# Fitting a helical minibinder to a WD-40 repeat protein

How can a rigid helix cover a surface of bulky aromatic rings while also satisfying the polar backbone of the loops around them? That is the problem at this site on a WD-40 repeat-containing protein from Nostocales. All structures here are models, and every outcome is a prediction drawn from a modeled interface, not a measurement.

Target sequence: MFKIYFPTNDLSTVVFSPNHQYVATASADKTARIWEFTNGKEITCMRHEGYVYSVAFSPDSKYLATASADKTARIWEVPSGREISRLTNNDIKTVVFSSDGKYLATTSNDGTVKVWLWRAEDLIQEACNHLTRNLTPEEWQQYLNDESYRT

Starting binder, 93 residues: SKEEIKKEIEELFDQILEILENNPGDTERAHALLERAMKLFEKVLEDKEVIYLIILQVRFFINMVYDASSEEEREELLELMEEFKEEALEAIN

Folding the sequences together gives this model.
């Protein structure tokens, strides 16, 4: 097993984007960072309020998911580091995207696994598929504000 | 052969170490040598993630040696790179 030495100490995990342009790191210093693979230089630093346990790229390499001791999983735009979504739940340990990128799976210390639709347009489409009528603006707002699913 | 390719990789790593020790500002040449080494690793290792980790680690050493603020830090980084070279070559087996 290789020891990995980084310019910033306290590394937890390393993952490569599927297109191999980017590397993401999770760190005990409460950050996830994105690095450019071809030159090893940091592009952005995404800060949490706790230890970052897990990072995962979406299959299209456009998004990064992070899981942290701050009880959030967050989704960030790559490589800008703009936070686009966050989930709050107890003891989130790991995060992965489904192979089609549509779902995010999170795991907790108690062994629970949760699967989420994380994009607003996918949440809207799912609501439409289960209804025989168009939703009112108020119903759309309720769906958009409830980003959590339980399976 | 696998042993011939391993020797070529070792020679490329030794050239990178020479740059880092004697002319660390020449990061472009060091990265270019590493790119050549990556292509050779692809011929002898099946696990692409191991290859990418090896390459990433050496890219970090190149940058850290360039950015080192003292001779003591630089010497420690060079020693770590030397140790890493031996681990990377052992992965070929």
């Amino acid at each position: 097993m290789f020891k990995i030495y980084f310019p910033t100490n306290d590394l937890s995990t390393v993952v490569f984007s599927p297109n191999h342009q980017y590397v993401a790191t999770a760190s005990a210093d409460k950050t996830a960072r994105i690095w450019e693979f071809t030159n090893g230089k940091e592009i952005t630093c995404m800060r949490h309020e706790g230890y970052v346990y897990s990072v995962a790229f979406s299959p299209d390499s456009k998004y990064l998911a992070t899981a942290s001791a701050d009880k959030t999983a967050r989704i960030w735009e790559v490589p800008s580091g703009r936070e686009i979504s966050r989930l709050t739940n107890n003891d989130i340990k790991t995060v992965v995207f489904s192979s089609d990128g549509k779902y995010l799976a999170t795991t907790s210390n108690d062994g629970t696994v949760k699967v989420w639709l994380w994009r607003a347009e996918d949440l809207i489409q799912e609501a439409c598929n289960h209804l025989t009528r168009n939703l009112t603006p108020e119903e759309w707002q309720q769906y958009l504000n409830d980003e959590s699913y339980r399976t | 052969s696998k042993e011939e390719i391993k020797k070529e990789i070792e020679e490329l790593f030794d050239q990178i170490l020479e740059i880092l020790e004697n002319n660390p500002g020449d990061t472009e040449r060091a990265h270019a040598l590493l790119e050549r080494a990556m292509k050779l690793f692809e011929k002898v290792l099946e696990d692409k993630e191991v290859i990418y980790l090896i390459i990433l680690q050496v890219r970090f050493f190149i940058n850290m040696v360039y950015d080192a603020s003292s001779e003591e830090e630089r010497e420690e980084l060079l020693e770590l790179m030397e140790e890493f070279k031996e681990e990377a070559l052992e992965a070929i087996n």

The binder meets the target mainly through helix 3, flanked by helices 2 and 4. Each candidate is built from, and compared with, the baseline, meaning the best design so far.

## Helix 3 across the aromatic surface

The first candidate carries Y52F, and computed binding drops sharply. Binder Tyr52 rests against target Phe16, His20 and Phe37; with phenylalanine, the binder has no reliable placement. Only a hydroxyl is removed, and it has no modeled hydrogen bond, so the contacts do not explain the loss.

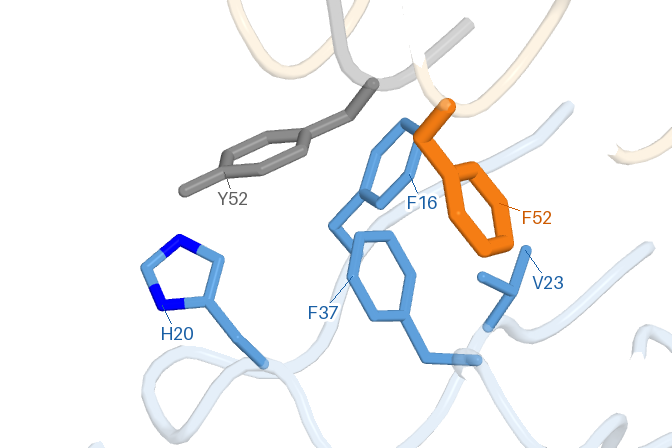
Y52F near target Phe16, His20, Val23 and Phe37, with the old side chain gray, the new one orange and the target's residues blue. Only one of the repeated predictions is pictured each time, with dashes for its possible hydrogen bonds; the text follows the consensus of the predictions, so the two can differ.

With L53Q+Q57T+F61W+L80Q, computed binding falls far, and the docking becomes uncertain. In the baseline, Leu53 covers target Phe16, Phe61 and Leu80 touch target Tyr5, and Gln57 hydrogen-bonds to that tyrosine's backbone. Threonine may be too short to keep the bond, though any of the changes could contribute.

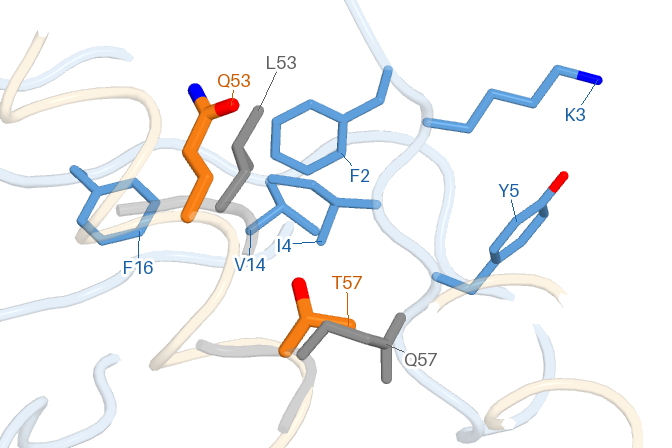
Q57T and L53Q beside target Phe2, Ile4, Tyr5 and Phe16.

H31Q+V50F+Q57W+E87R sends computed binding steeply down, with no dependable complex. Binder His31 normally meets target Asn39, while Val50 and Glu87 border target Phe2. Bulky rings at 50 and 57 could crowd the target's N-terminal segment, and the Gln57 amide is again removed, but these effects cannot be separated.

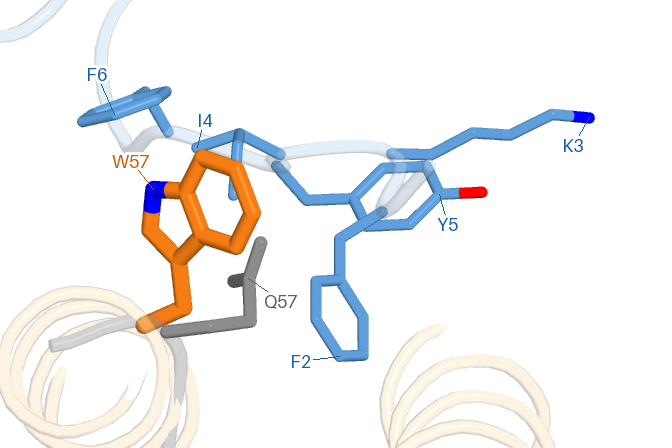
Q57W, laid onto the earlier design's pose, near target Ile4, Tyr5 and Phe6.

L56Y lowers computed binding greatly. Binder Leu56 nestles among target Phe16, Val23 and Phe37, whereas the tyrosine version finds no convincing fit. A large ring tipped with a hydroxyl probably suits this hydrophobic hollow poorly.

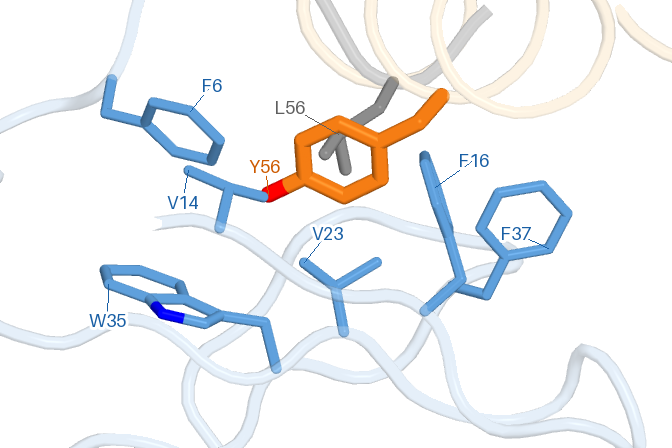
L56Y among target Phe16, Val23, Trp35 and Phe37.

For Y52P, computed binding goes far down and the arrangement is unresolved. Proline gives up the ring that lies against target Phe16, His20 and Phe37. It also lacks a backbone NH and may distort helix 3.

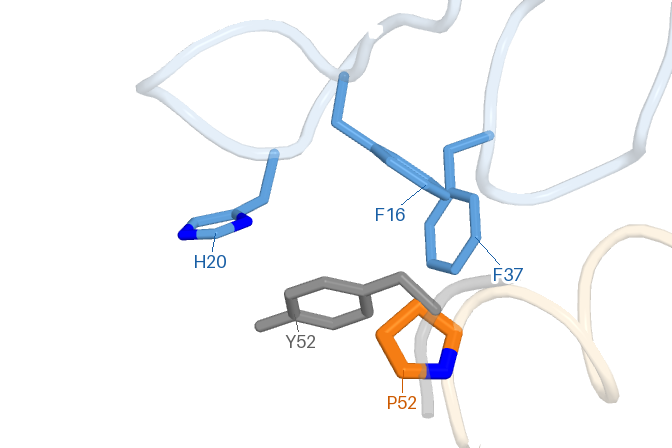
Y52P facing target Phe16, His20 and Phe37.

## The loops on either side

V50L+F60L raises computed binding and becomes the baseline. Binder Leu50 keeps valine's contact with target Phe2. Leu60 still meets target Phe6 and Gly40 but, unlike phenylalanine, misses Pro7 and Trp35. Binder Leu53 gains target Ile4, while binder His31 and Met38 lose target Asn39 and Phe37. The helix may settle more comfortably, although neither change is tested alone.

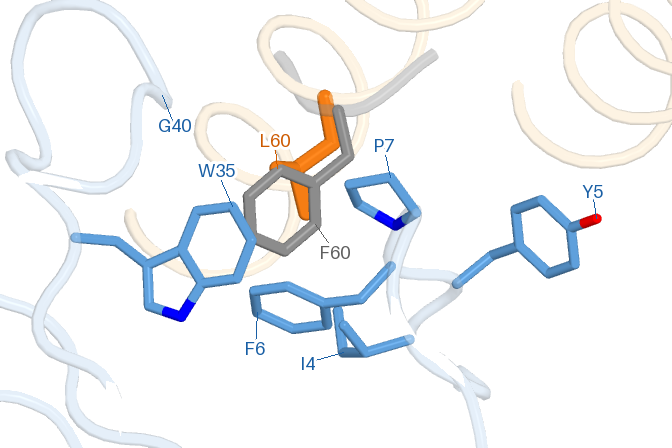
F60L near target Phe6, Pro7, Trp35 and Gly40.

Computed binding plunges with E49D+R59V, leaving the binder's position in doubt. Baseline Glu49 hydrogen-bonds to target His20, and Arg59 to the backbone of target Phe37 and Thr38. Aspartate has less reach and valine has no side-chain donor, so either change could remove a polar anchor.

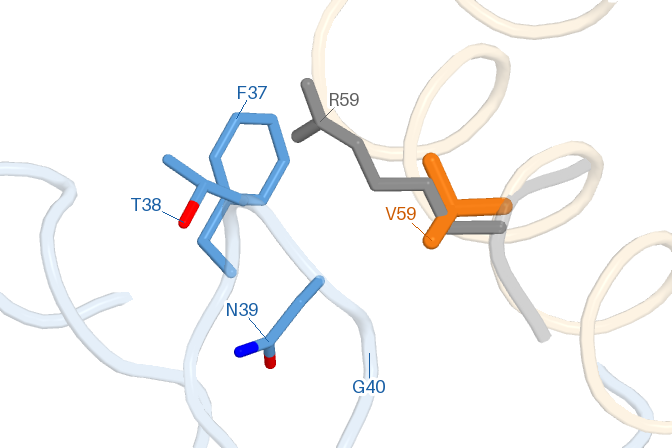
R59V beside target Phe37, Thr38, Asn39 and Gly40.

S69K+A91L leaves computed binding about level, and the baseline stands. Binder position 69, in a loop, makes no lasting target contact as either residue. Leu91 touches target Phe2 as alanine does, while binder Glu87 loses that contact, perhaps an even trade.

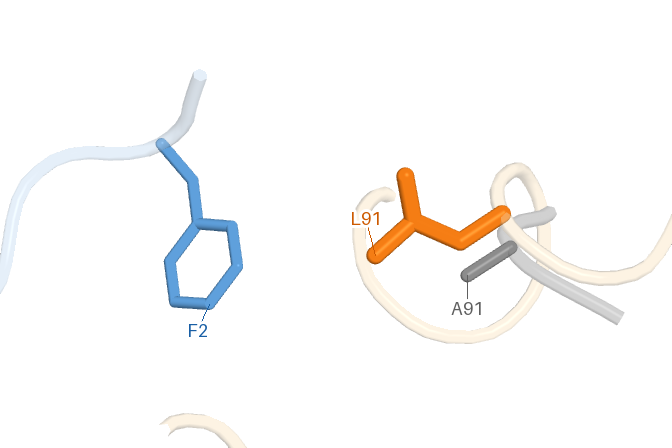
A91L next to target Phe2.

Y52W+I55T+Q57Y+R59F takes computed binding down a long way, and no trustworthy placement emerges. The changes replace binder Tyr52 and Ile55, both against target Phe37, and the groups on Gln57 and Arg59 that bond to target backbone. Extra aromatic surface apparently cannot make up for these combined losses.

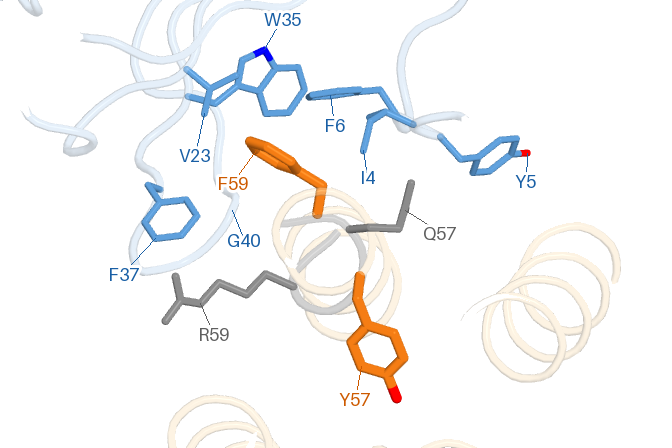
R59F and Q57Y, laid onto the earlier design's pose, near target Tyr5, Trp35, Phe37 and Gly40.

Under L56Q+F84M+E87I+A88S, computed binding declines steeply and the model cannot place the binder reliably. Binder Phe84 and Glu87 ordinarily lie against target Phe2, which Ala88 only grazes. Putting a polar amide in Leu56's hydrophobic hollow is a plausible cause, but the helix 4 changes may share the blame.

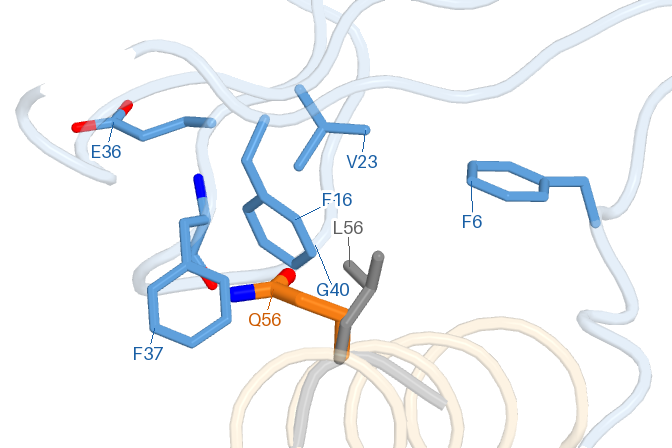
L56Q, laid onto the earlier design's pose, among target Phe16, Val23 and Phe37.

## The N-terminal segment and the binder's outer helices

With F13L+L53E+L80K+A91L, computed binding goes up, and all four changes carry forward. Binder Glu53 keeps leucine's contact with target Phe16, trades Ile4 for Met1, and adds a hydrogen bond to the Phe2 backbone. A carboxylate is a good partner for an exposed backbone NH, which may account for some of the gain.

Elsewhere on the binder, position 13 remains off the interface, Lys80 only brushes the target Tyr5 that leucine leaned on, and Leu91 stays on target Phe2 as Glu87 leaves it. Glu49 now also rests against target His20. No change can claim the credit alone.

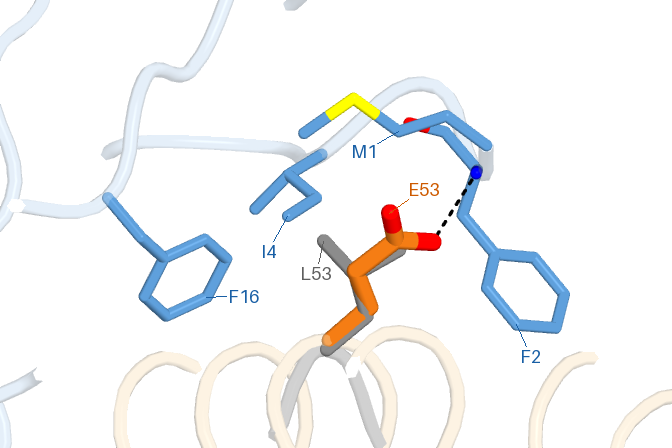
L53E near target Met1, Phe2, Ile4 and Phe16.

L50M+E53L+I54V+L56S cuts computed binding severely, with no clear docking. It alters binder Leu50 and Ile54 on target Phe2, removes Glu53's hydrogen bond, and shrinks Leu56 to a small polar residue. Earlier baselines dock with Leu53, so underfilling the hollow at 56 is the likelier problem, though unproven.

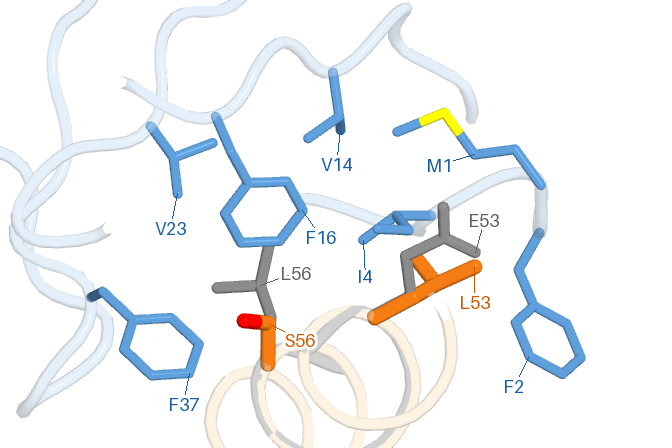
L56S and E53L, laid onto the earlier design's pose, near target Phe2, Phe16, Val23 and Phe37.

Computed binding holds roughly steady with E8R, which is not kept. Neither residue at this helix 1 position engages the target, so reversing the charge seems to matter little. Binder Glu49 loses its packing against target His20 without evident cost.

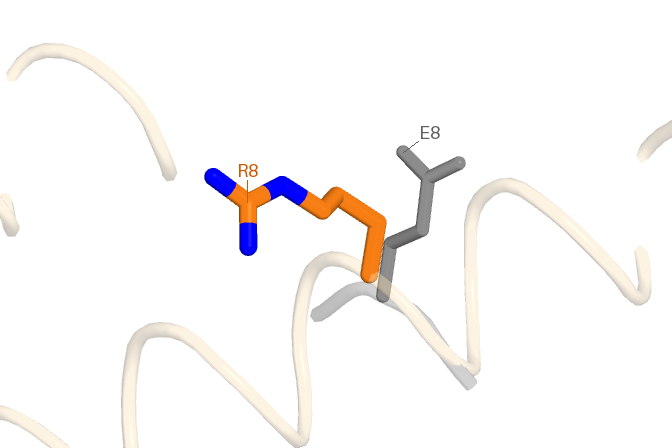
E8R, with no target residue close enough to draw.

## The middle of helix 3 and neighboring helix 2

L56F brings computed binding down. The ring keeps leucine's partners, target Phe16, Val23 and Phe37, and adds Phe6, Trp35 and Gly40. However, binder Glu53 loses its hydrogen bond, Leu60 leaves target Gly40, and Glu49 stops packing against target His20. The extra bulk seems to win local contact by unseating its neighbors.

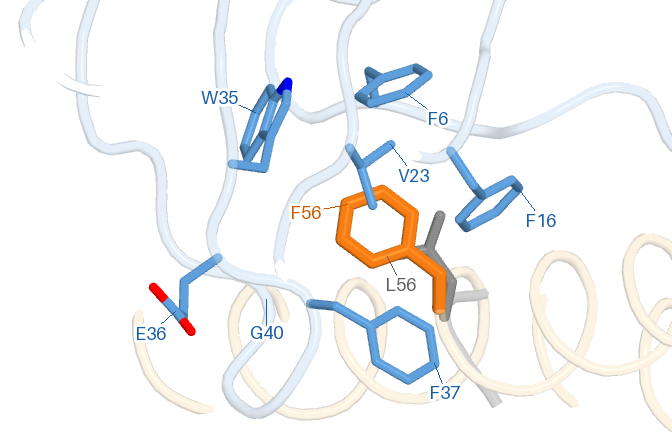
L56F among target Phe6, Phe16, Val23, Trp35 and Phe37.

E35D moves computed binding up and joins the baseline. Neither glutamate nor aspartate at this helix 2 position touches the target steadily, yet binder His31 regains target Asn39 and binder Met38 regains target Phe37. The effect appears indirect, perhaps a small shift of helix 2.

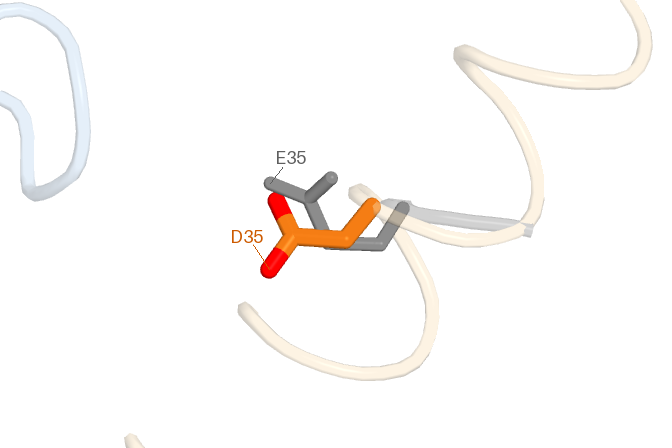
E35D, with no target residue near enough to be shown.

For H31N+E53K, computed binding goes down. Binder Asn31 lets go of target Asn39. Glu53, which in this baseline touches target Met1 and Ile4 and bonds to the Phe2 backbone, gives way to a lysine lying along target Phe2, Val14 and Phe16 without that bond. Binder Leu91 also loses target Phe2. Either change could be responsible.

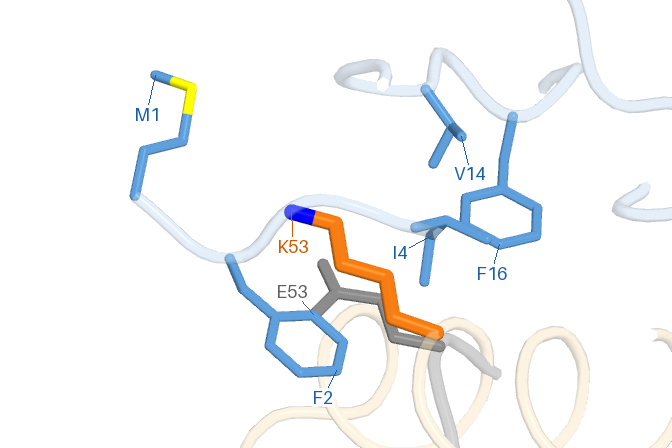
E53K near target Met1, Phe2, Ile4, Val14 and Phe16.

E53S reduces computed binding. Serine touches target Phe2 but gives up Met1, Ile4 and the backbone hydrogen bond, while binder His31 and Leu91 lose their target contacts. This isolated change suggests that polarity is not enough at 53 without glutamate's reach.

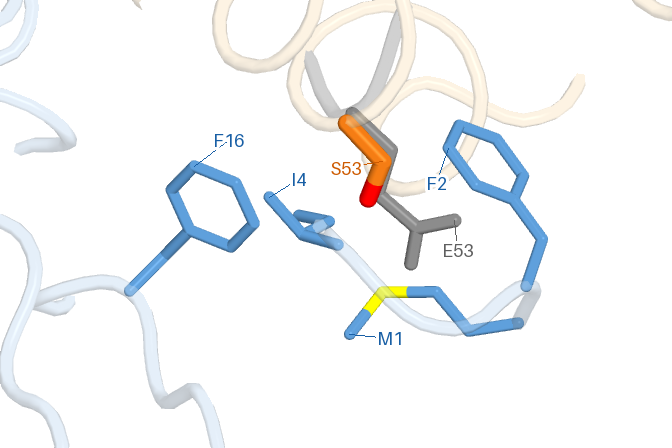
E53S beside target Met1, Phe2, Ile4 and Phe16.

## The interface as a whole

The best design carries F13L+E35D+V50L+L53E+F60L+L80K+A91L. Its computed binding is far above that of the start, and its interface is modeled with confidence.

Final sequence: SKEEIKKEIEELLDQILEILENNPGDTERAHALLDRAMKLFEKVLEDKELIYEIILQVRLFINMVYDASSEEEREELLEKMEEFKEEALELIN

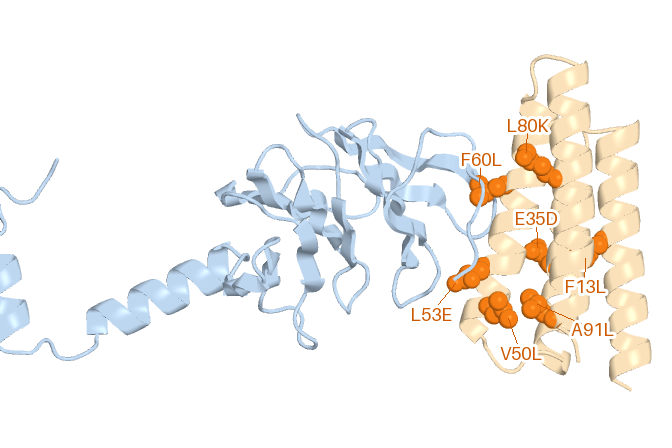
The final complex, with the target pale blue, the binder pale orange and the side chains that differ from the start as orange spheres.

The predictions favor a closely fitted hydrophobic center: binder Leu56 among target Ile4, Phe16, Val23 and Phe37, with binder Tyr52 and Ile55 alongside. Binder Leu50, Ile54, Phe84 and Leu91 surround target Phe2, and binder Leu60 and Met64 cover the region of target Tyr5 to Pro7.

Around that center, they favor polar side chains that reach the target's backbone: binder Glu53 to Phe2, Gln57 to Tyr5, Arg59 to Phe37 and Thr38, and Asn63 to Asn39 and Gly40. Binder Glu49 bonds to target His20, and Asp35 appears to help helix 2 engage. Several of these preferences rest on combined changes, and Asn63 and Met64 are never varied.

The predictions disfavor phenylalanine or proline at 52, aromatic rings at 56 and serine at 53. Less certainly, they disfavor polar residues at 56 and replacing Gln57 or Arg59. Against this target, computed binding seems to reward side chains of the right size that leave the surrounding hydrogen bonds intact.